A tryptophan flanked by acidic side chains marks a largely helical site on our target, the acylphosphatase of Propionibacterium sp. oral taxon 192.

The target sequence: MGEVRGVRVLVGGRVQGVGFRWSTLHRAEALGLTGWVRNLPDGHVEVLAHGEAAVIDAFVEWLREGPRWAQVRELRVYAVPHDPGLIGFTVR

The starting nanobody: QVQLVESGGGLVQPGGSLRLSCVDSRSNISNNNPNWYRQAPGKERELVAALTVSGRTRYADSVKGRFTISRDNAKNTVYLQMRDLKPEDTAVYYCNLIDLPTLRRLPWGQGTQVTVSS

Every structure and binding effect here comes from computation, not measurement. Numbering runs sequentially along each chain, without an antibody scheme, and residues are the nanobody's unless assigned to the target. Each variant is built on and compared with the reference, the best design so far.

## Asn35Val and Val53His

Asn35 in CDR1 grazes target Ala54, and Val53 in CDR2 rests against target Glu61. Would Asn35Val with Val53His count as affinity maturation?

No, predicted affinity stays about flat, and the reference stands. Val35 settles against target Ala54, while Asn33 and the His53 backbone hydrogen-bond to target Glu61. Added contacts need not bring a net gain.

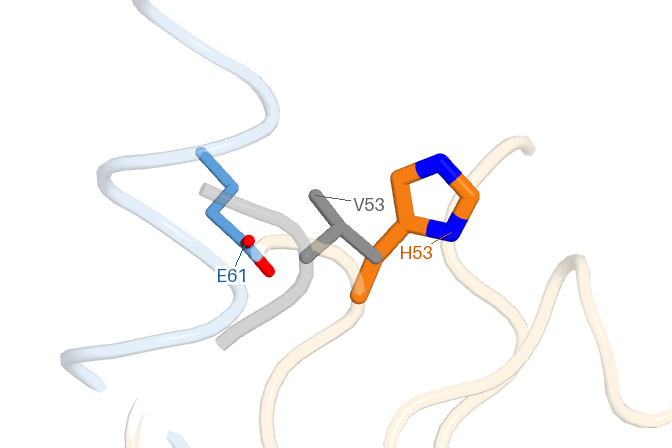
Val53His beside target Glu61, with the old side chain gray, the new one orange and the target blue. Only one of the repeated predictions is pictured each time, with dashes for its possible hydrogen bonds; the discussion ignores those that don't recur across predictions.

## Ala50Asn and Arg58Asn

In CDR2, Ala50 brushes target Ala54 and Asp57, while Arg58 salt-bridges that aspartate and lies against target Arg5 and Ala53. In short, what effect should Ala50Asn with Arg58Asn have?

The pair is expected to diminish binding and is dropped. No reliable pose emerges, so blaming the lost charge is only a guess.

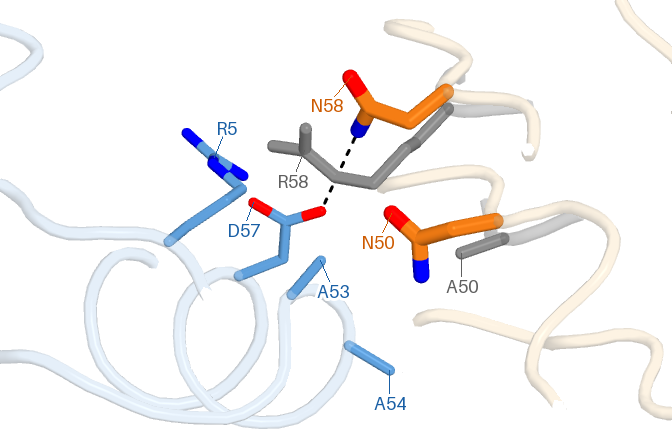
Arg58Asn and Ala50Asn with target Arg5, Ala53, Ala54 and Asp57.

## Asn33Gln and Leu100Trp

Asn33 in CDR1 just reaches target Asp57, Ala58 and Glu61, and Leu100 in CDR3 leans on that glutamate. Your call on Asn33Gln with Leu100Trp: keep, cut or indifferent?

Keep; predicted binding improves greatly, making this the reference. Gln33 hydrogen-bonds to the target backbone at Ala54 and Ala58, and Trp100 spreads across target Glu61, Trp62 and Glu65. A longer amide and a broad ring plausibly fit the helix better, though neither can be credited alone.

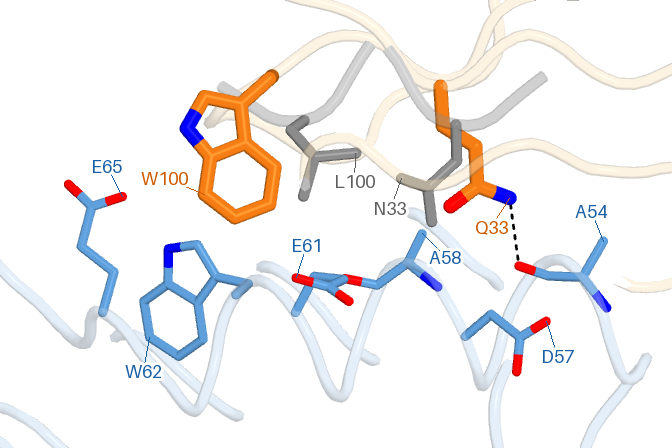
Leu100Trp and Asn33Gln with target Ala54, Ala58, Glu61, Trp62 and Glu65.

## Arg58Ser

Arg58 pairs with target Asp57 but also sits near the positive target Arg5. What verdict would you give Arg58Ser?

Unfavourable; modelled binding goes down, so arginine stays. Serine hydrogen-bonds to target Asp57, which apparently cannot replace a salt bridge and the long side chain's packing.

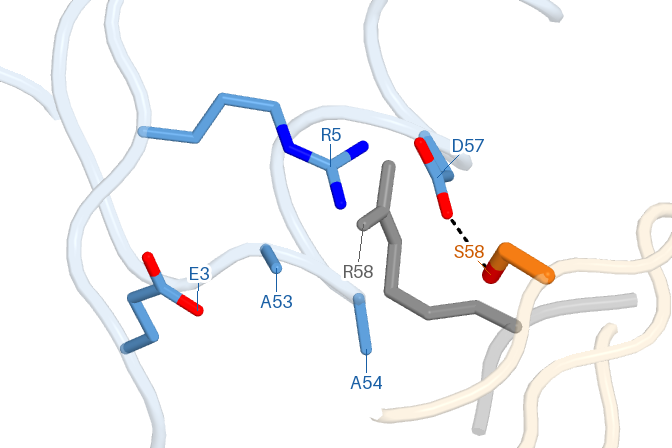
Arg58Ser with target Arg5, Ala53 and Asp57.

## Leu103Ala

Leu103 in CDR3 nestles among target Arg27, Leu31, Ala58, Phe59 and Trp62. What outcome do you expect from Leu103Ala?

The prediction is improved binding, and this becomes the reference. Alanine retains contact with target Arg27 and Leu31. Ser54 gains a backbone hydrogen bond to target Glu61, and the backbone bond to target Arg27 passes from Pro101 to Trp100. Less bulk may let the loops seat more comfortably.

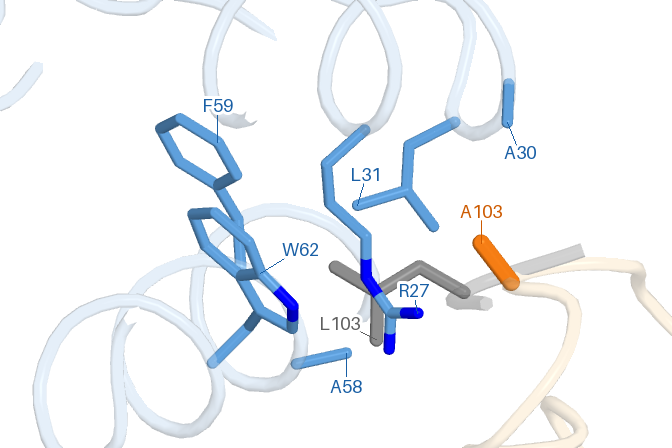
Leu103Ala with target Arg27, Leu31, Ala58, Phe59 and Trp62.

## Asp99Ser

Asp99 in CDR3 only skims target Arg27. Does Asp99Ser tighten or loosen the modelled complex?

It loosens it, and the reference holds. Serine makes no lasting contact, and the backbone bond to target Arg27 returns to Pro101. At target Glu61, Ser54 loses its backbone bond while Thr52 gains a hydrogen bond. The effect may be indirect, through loop shape.

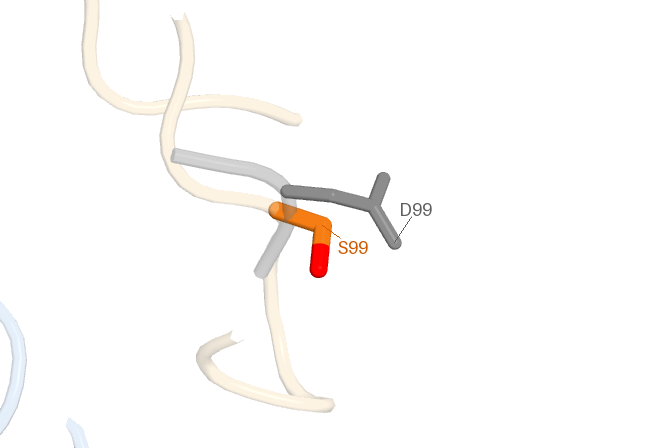
Asp99Ser, with no target residue near enough to draw.

## Thr52Glu

Thr52 in CDR2 sits against target Glu61. Would Thr52Glu mature affinity?

No, it sharply erodes predicted affinity and is rejected. There is no dependable pose to inspect, but repulsion from target Asp57 and Glu61, or simple crowding, could be responsible.

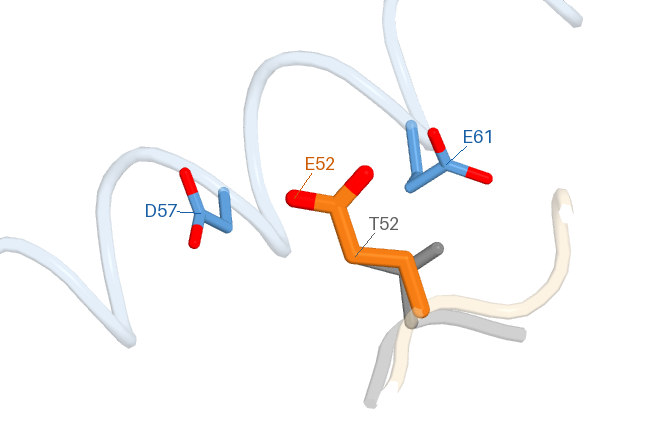
Thr52Glu laid onto the earlier design's pose, with target Asp57 and Glu61.

## Asp99Ser and Pro101Asn

Asp99 and Pro101 both make glancing contact with target Arg27. Briefly, what should Asp99Ser with Pro101Asn do?

The pair is expected to enhance binding and becomes the reference. Both new residues still only graze target Arg27, so contacts do not explain the gain. Since Asp99Ser alone fares worse, Asn101 makes the difference in this background, perhaps by freeing a backbone that proline constrains.

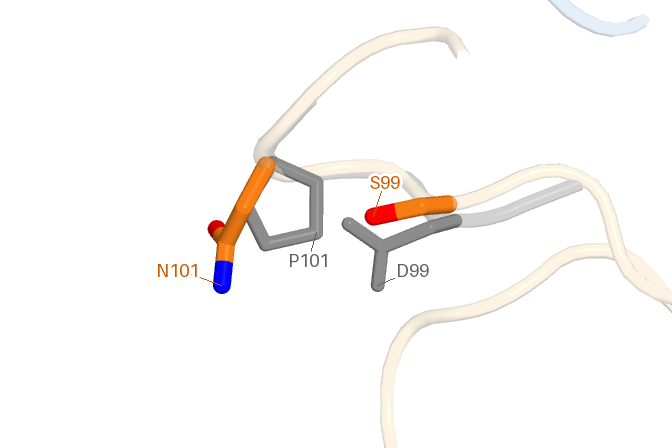
Pro101Asn and Asp99Ser, with no target residue within drawing range.

## Ser54Asp and Arg56Trp

In CDR2, Ser54 hydrogen-bonds to target Glu61, and Arg56 salt-bridges it while lying near target Arg64. Do we keep Ser54Asp with Arg56Trp, cut it, or shrug?

Cut; computed binding worsens greatly, with no trustworthy pose. The likely trouble is that target Glu61 loses both partners and gains an acidic neighbour.

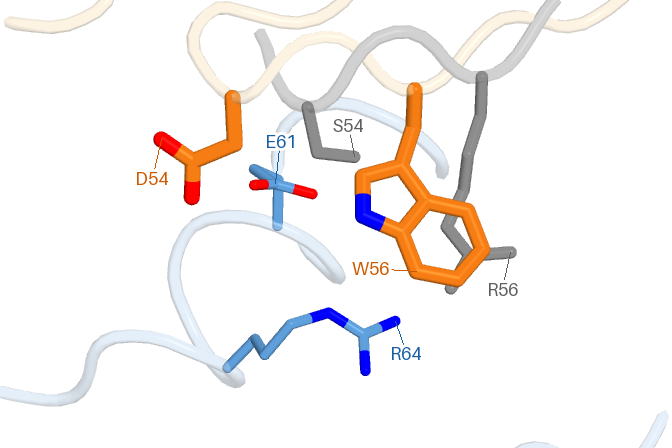
Arg56Trp and Ser54Asp with target Glu61 and Arg64.

## Thr52Ile and Ser54Glu

Thr52 touches target Glu61, which Ser54 holds through backbone and side chain. What is your verdict on Thr52Ile with Ser54Glu?

Unfavourable; predicted binding falls steeply, and neither is retained. Isoleucine lies against target Asp57 and Glu61, but Glu54 finds no stable partner. Trading a hydroxyl for a negative charge probably hurts here, though isoleucine may share the blame.

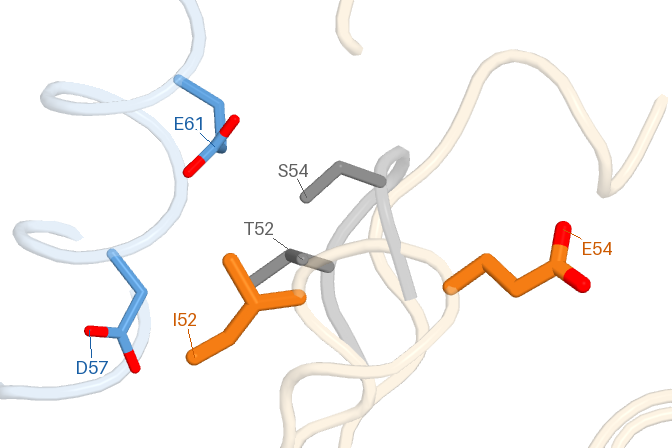
Thr52Ile and Ser54Glu with target Asp57 and Glu61.

## Arg58Val

Arg58 still stretches along target Arg5 and Ala53 to pair with target Asp57. What is the expected outcome of Arg58Val?

Probably much diminished binding, so the reference stays. Valine scarcely reaches target Asp57 and seems to lack both the length and the charge. New contacts from Leu47 to target Ala53 and from Ile98 to target Ala54 do not compensate.

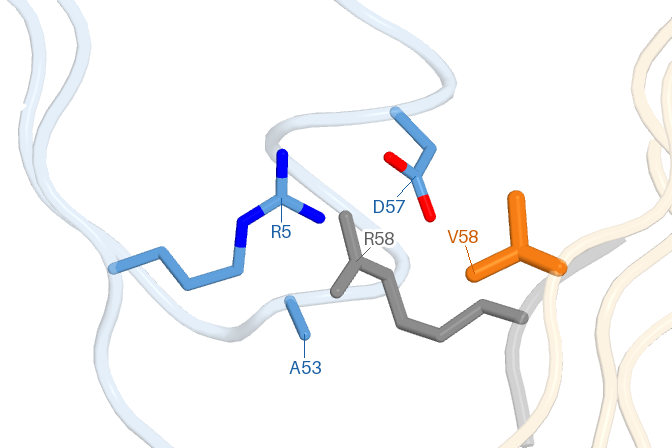
Arg58Val with target Arg5, Ala53 and Asp57.

## Thr102Ser

Thr102 in CDR3 brushes target Ala30. Does Thr102Ser tighten or loosen the complex?

Neither; the modelled complex is essentially unchanged, and threonine stays. Serine makes the same faint contact, suggesting that the methyl group contributes little.

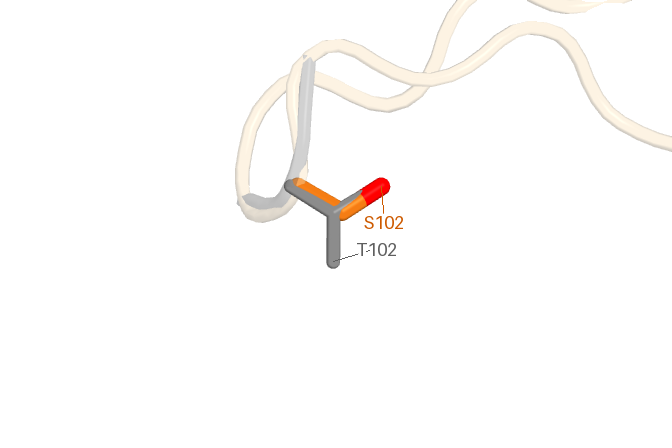
Thr102Ser, with no target residue close enough to show.

## Arg58Tyr and Asn101His

Arg58 bridges to target Asp57, while Asn101 skims target Arg27. Is Arg58Tyr with Asn101His an affinity-maturing change?

No, predicted affinity erodes badly, and both are discarded. Tyrosine rests on target Ala53 alone, and histidine still skims target Arg27. The missing salt bridge is the likelier cause, although the pair does not isolate it.

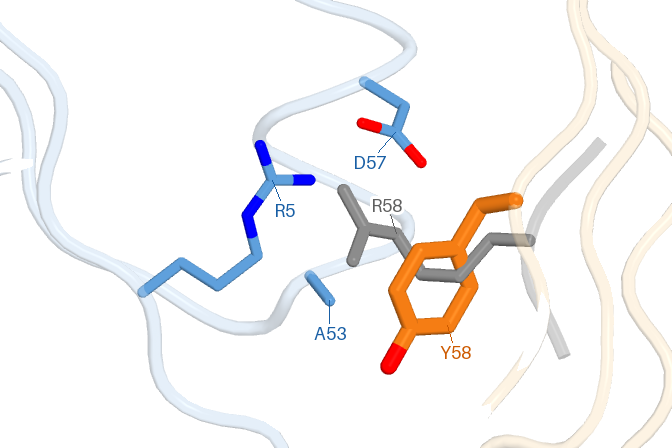
Arg58Tyr with target Arg5, Ala53 and Asp57.

## Ser54Arg and Arg105Val

Ser54 hydrogen-bonds to target Glu61, and Arg105 in CDR3 salt-bridges target Glu52. What effect should Ser54Arg with Arg105Val have?

They are expected to diminish binding severely and are left behind. No convincing pose forms. Valine cannot keep the salt bridge, and arginine may be too large for serine's place despite its attractive charge.

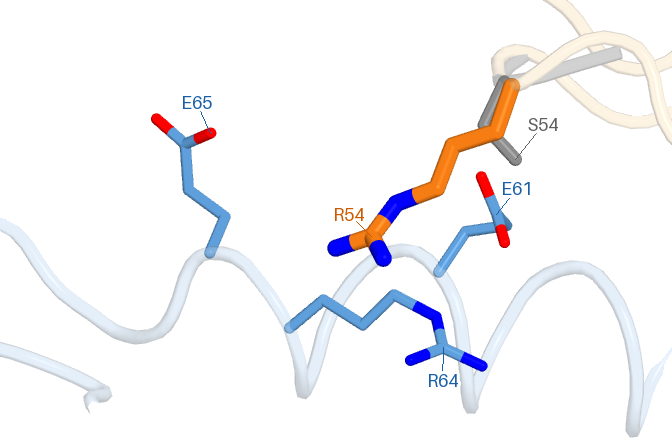
Ser54Arg laid onto the earlier design's pose, with target Glu61, Arg64 and Glu65.

## Pro34Leu

Pro34 in CDR1 has no persistent contact with the target. Is Pro34Leu a keep, a cut or a matter of indifference?

Indifferent; predicted binding is about flat, and proline remains. Leucine does not engage the target either, which probably explains the tolerance.

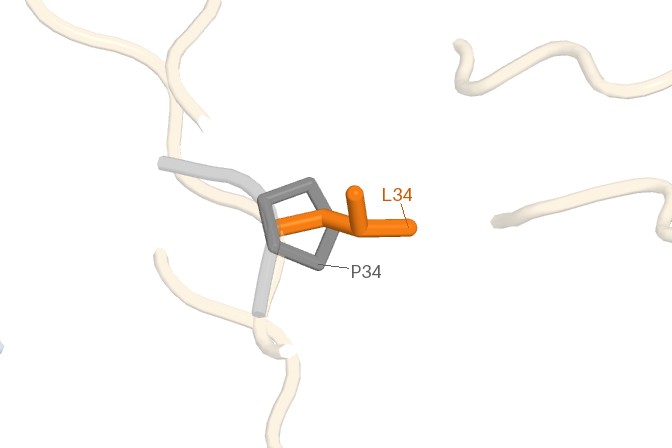
Pro34Leu, with no target residue near enough to appear.

## Arg58His

Arg58 contacts target Arg5 and Ala53 alongside its salt bridge to target Asp57. What verdict does Arg58His deserve?

Unfavourable; computed binding goes down, and arginine is kept. Histidine only grazes those residues, and Arg56 loses its salt bridge to target Glu61, although Leu47 gains contact with target Ala53. A shorter, mostly neutral ring seems a poor stand-in for arginine.

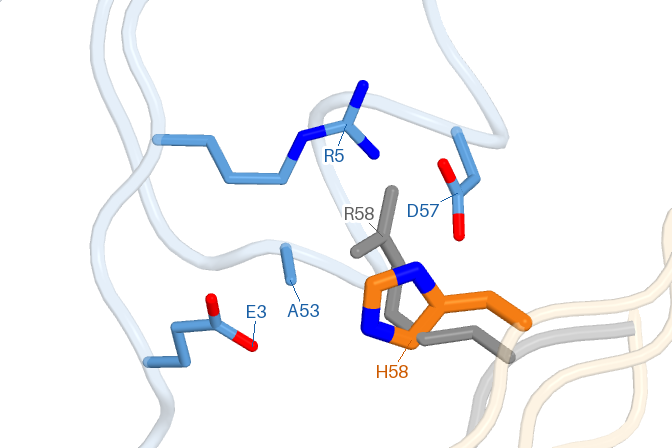
Arg58His with target Arg5, Ala53 and Asp57.

## What the target asks for

The best design carries Asn33Gln, Asp99Ser, Leu100Trp, Pro101Asn and Leu103Ala. It is predicted to bind far better than the start, with a confidently modelled interface.

Its sequence: QVQLVESGGGLVQPGGSLRLSCVDSRSNISNNQPNWYRQAPGKERELVAALTVSGRTRYADSVKGRFTISRDNAKNTVYLQMRDLKPEDTAVYYCNLISWNTARRLPWGQGTQVTVSS

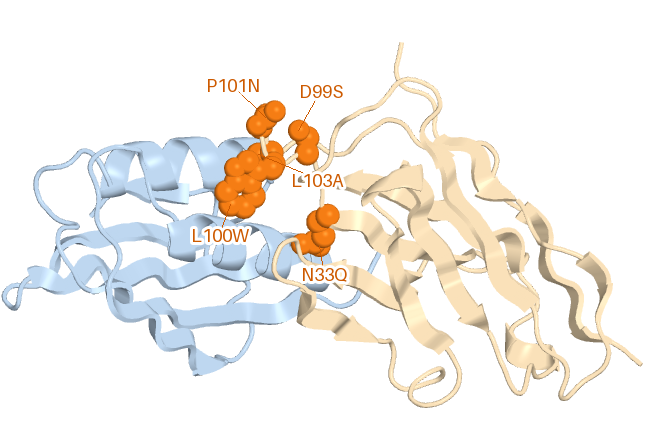
The final complex, with the target pale blue, the nanobody pale orange and the substituted side chains as orange spheres.

The predictions favour positive charges and hydrogen-bond donors facing the target's acids: Arg58 for target Asp57, Ser54 and Arg56 for target Glu61, and Tyr37 and Arg105 for target Glu52. The case is firmest for Arg58, where every replacement tried fares worse.

They also favour a long amide at nanobody position 33 together with a broad aromatic at 100, a small side chain at 103, and Ser99 when Asn101 accompanies it. They argue against removing the salt-bridging arginines, and against placing acidic or bulky side chains at nanobody positions 52 and 54, beside target Glu61.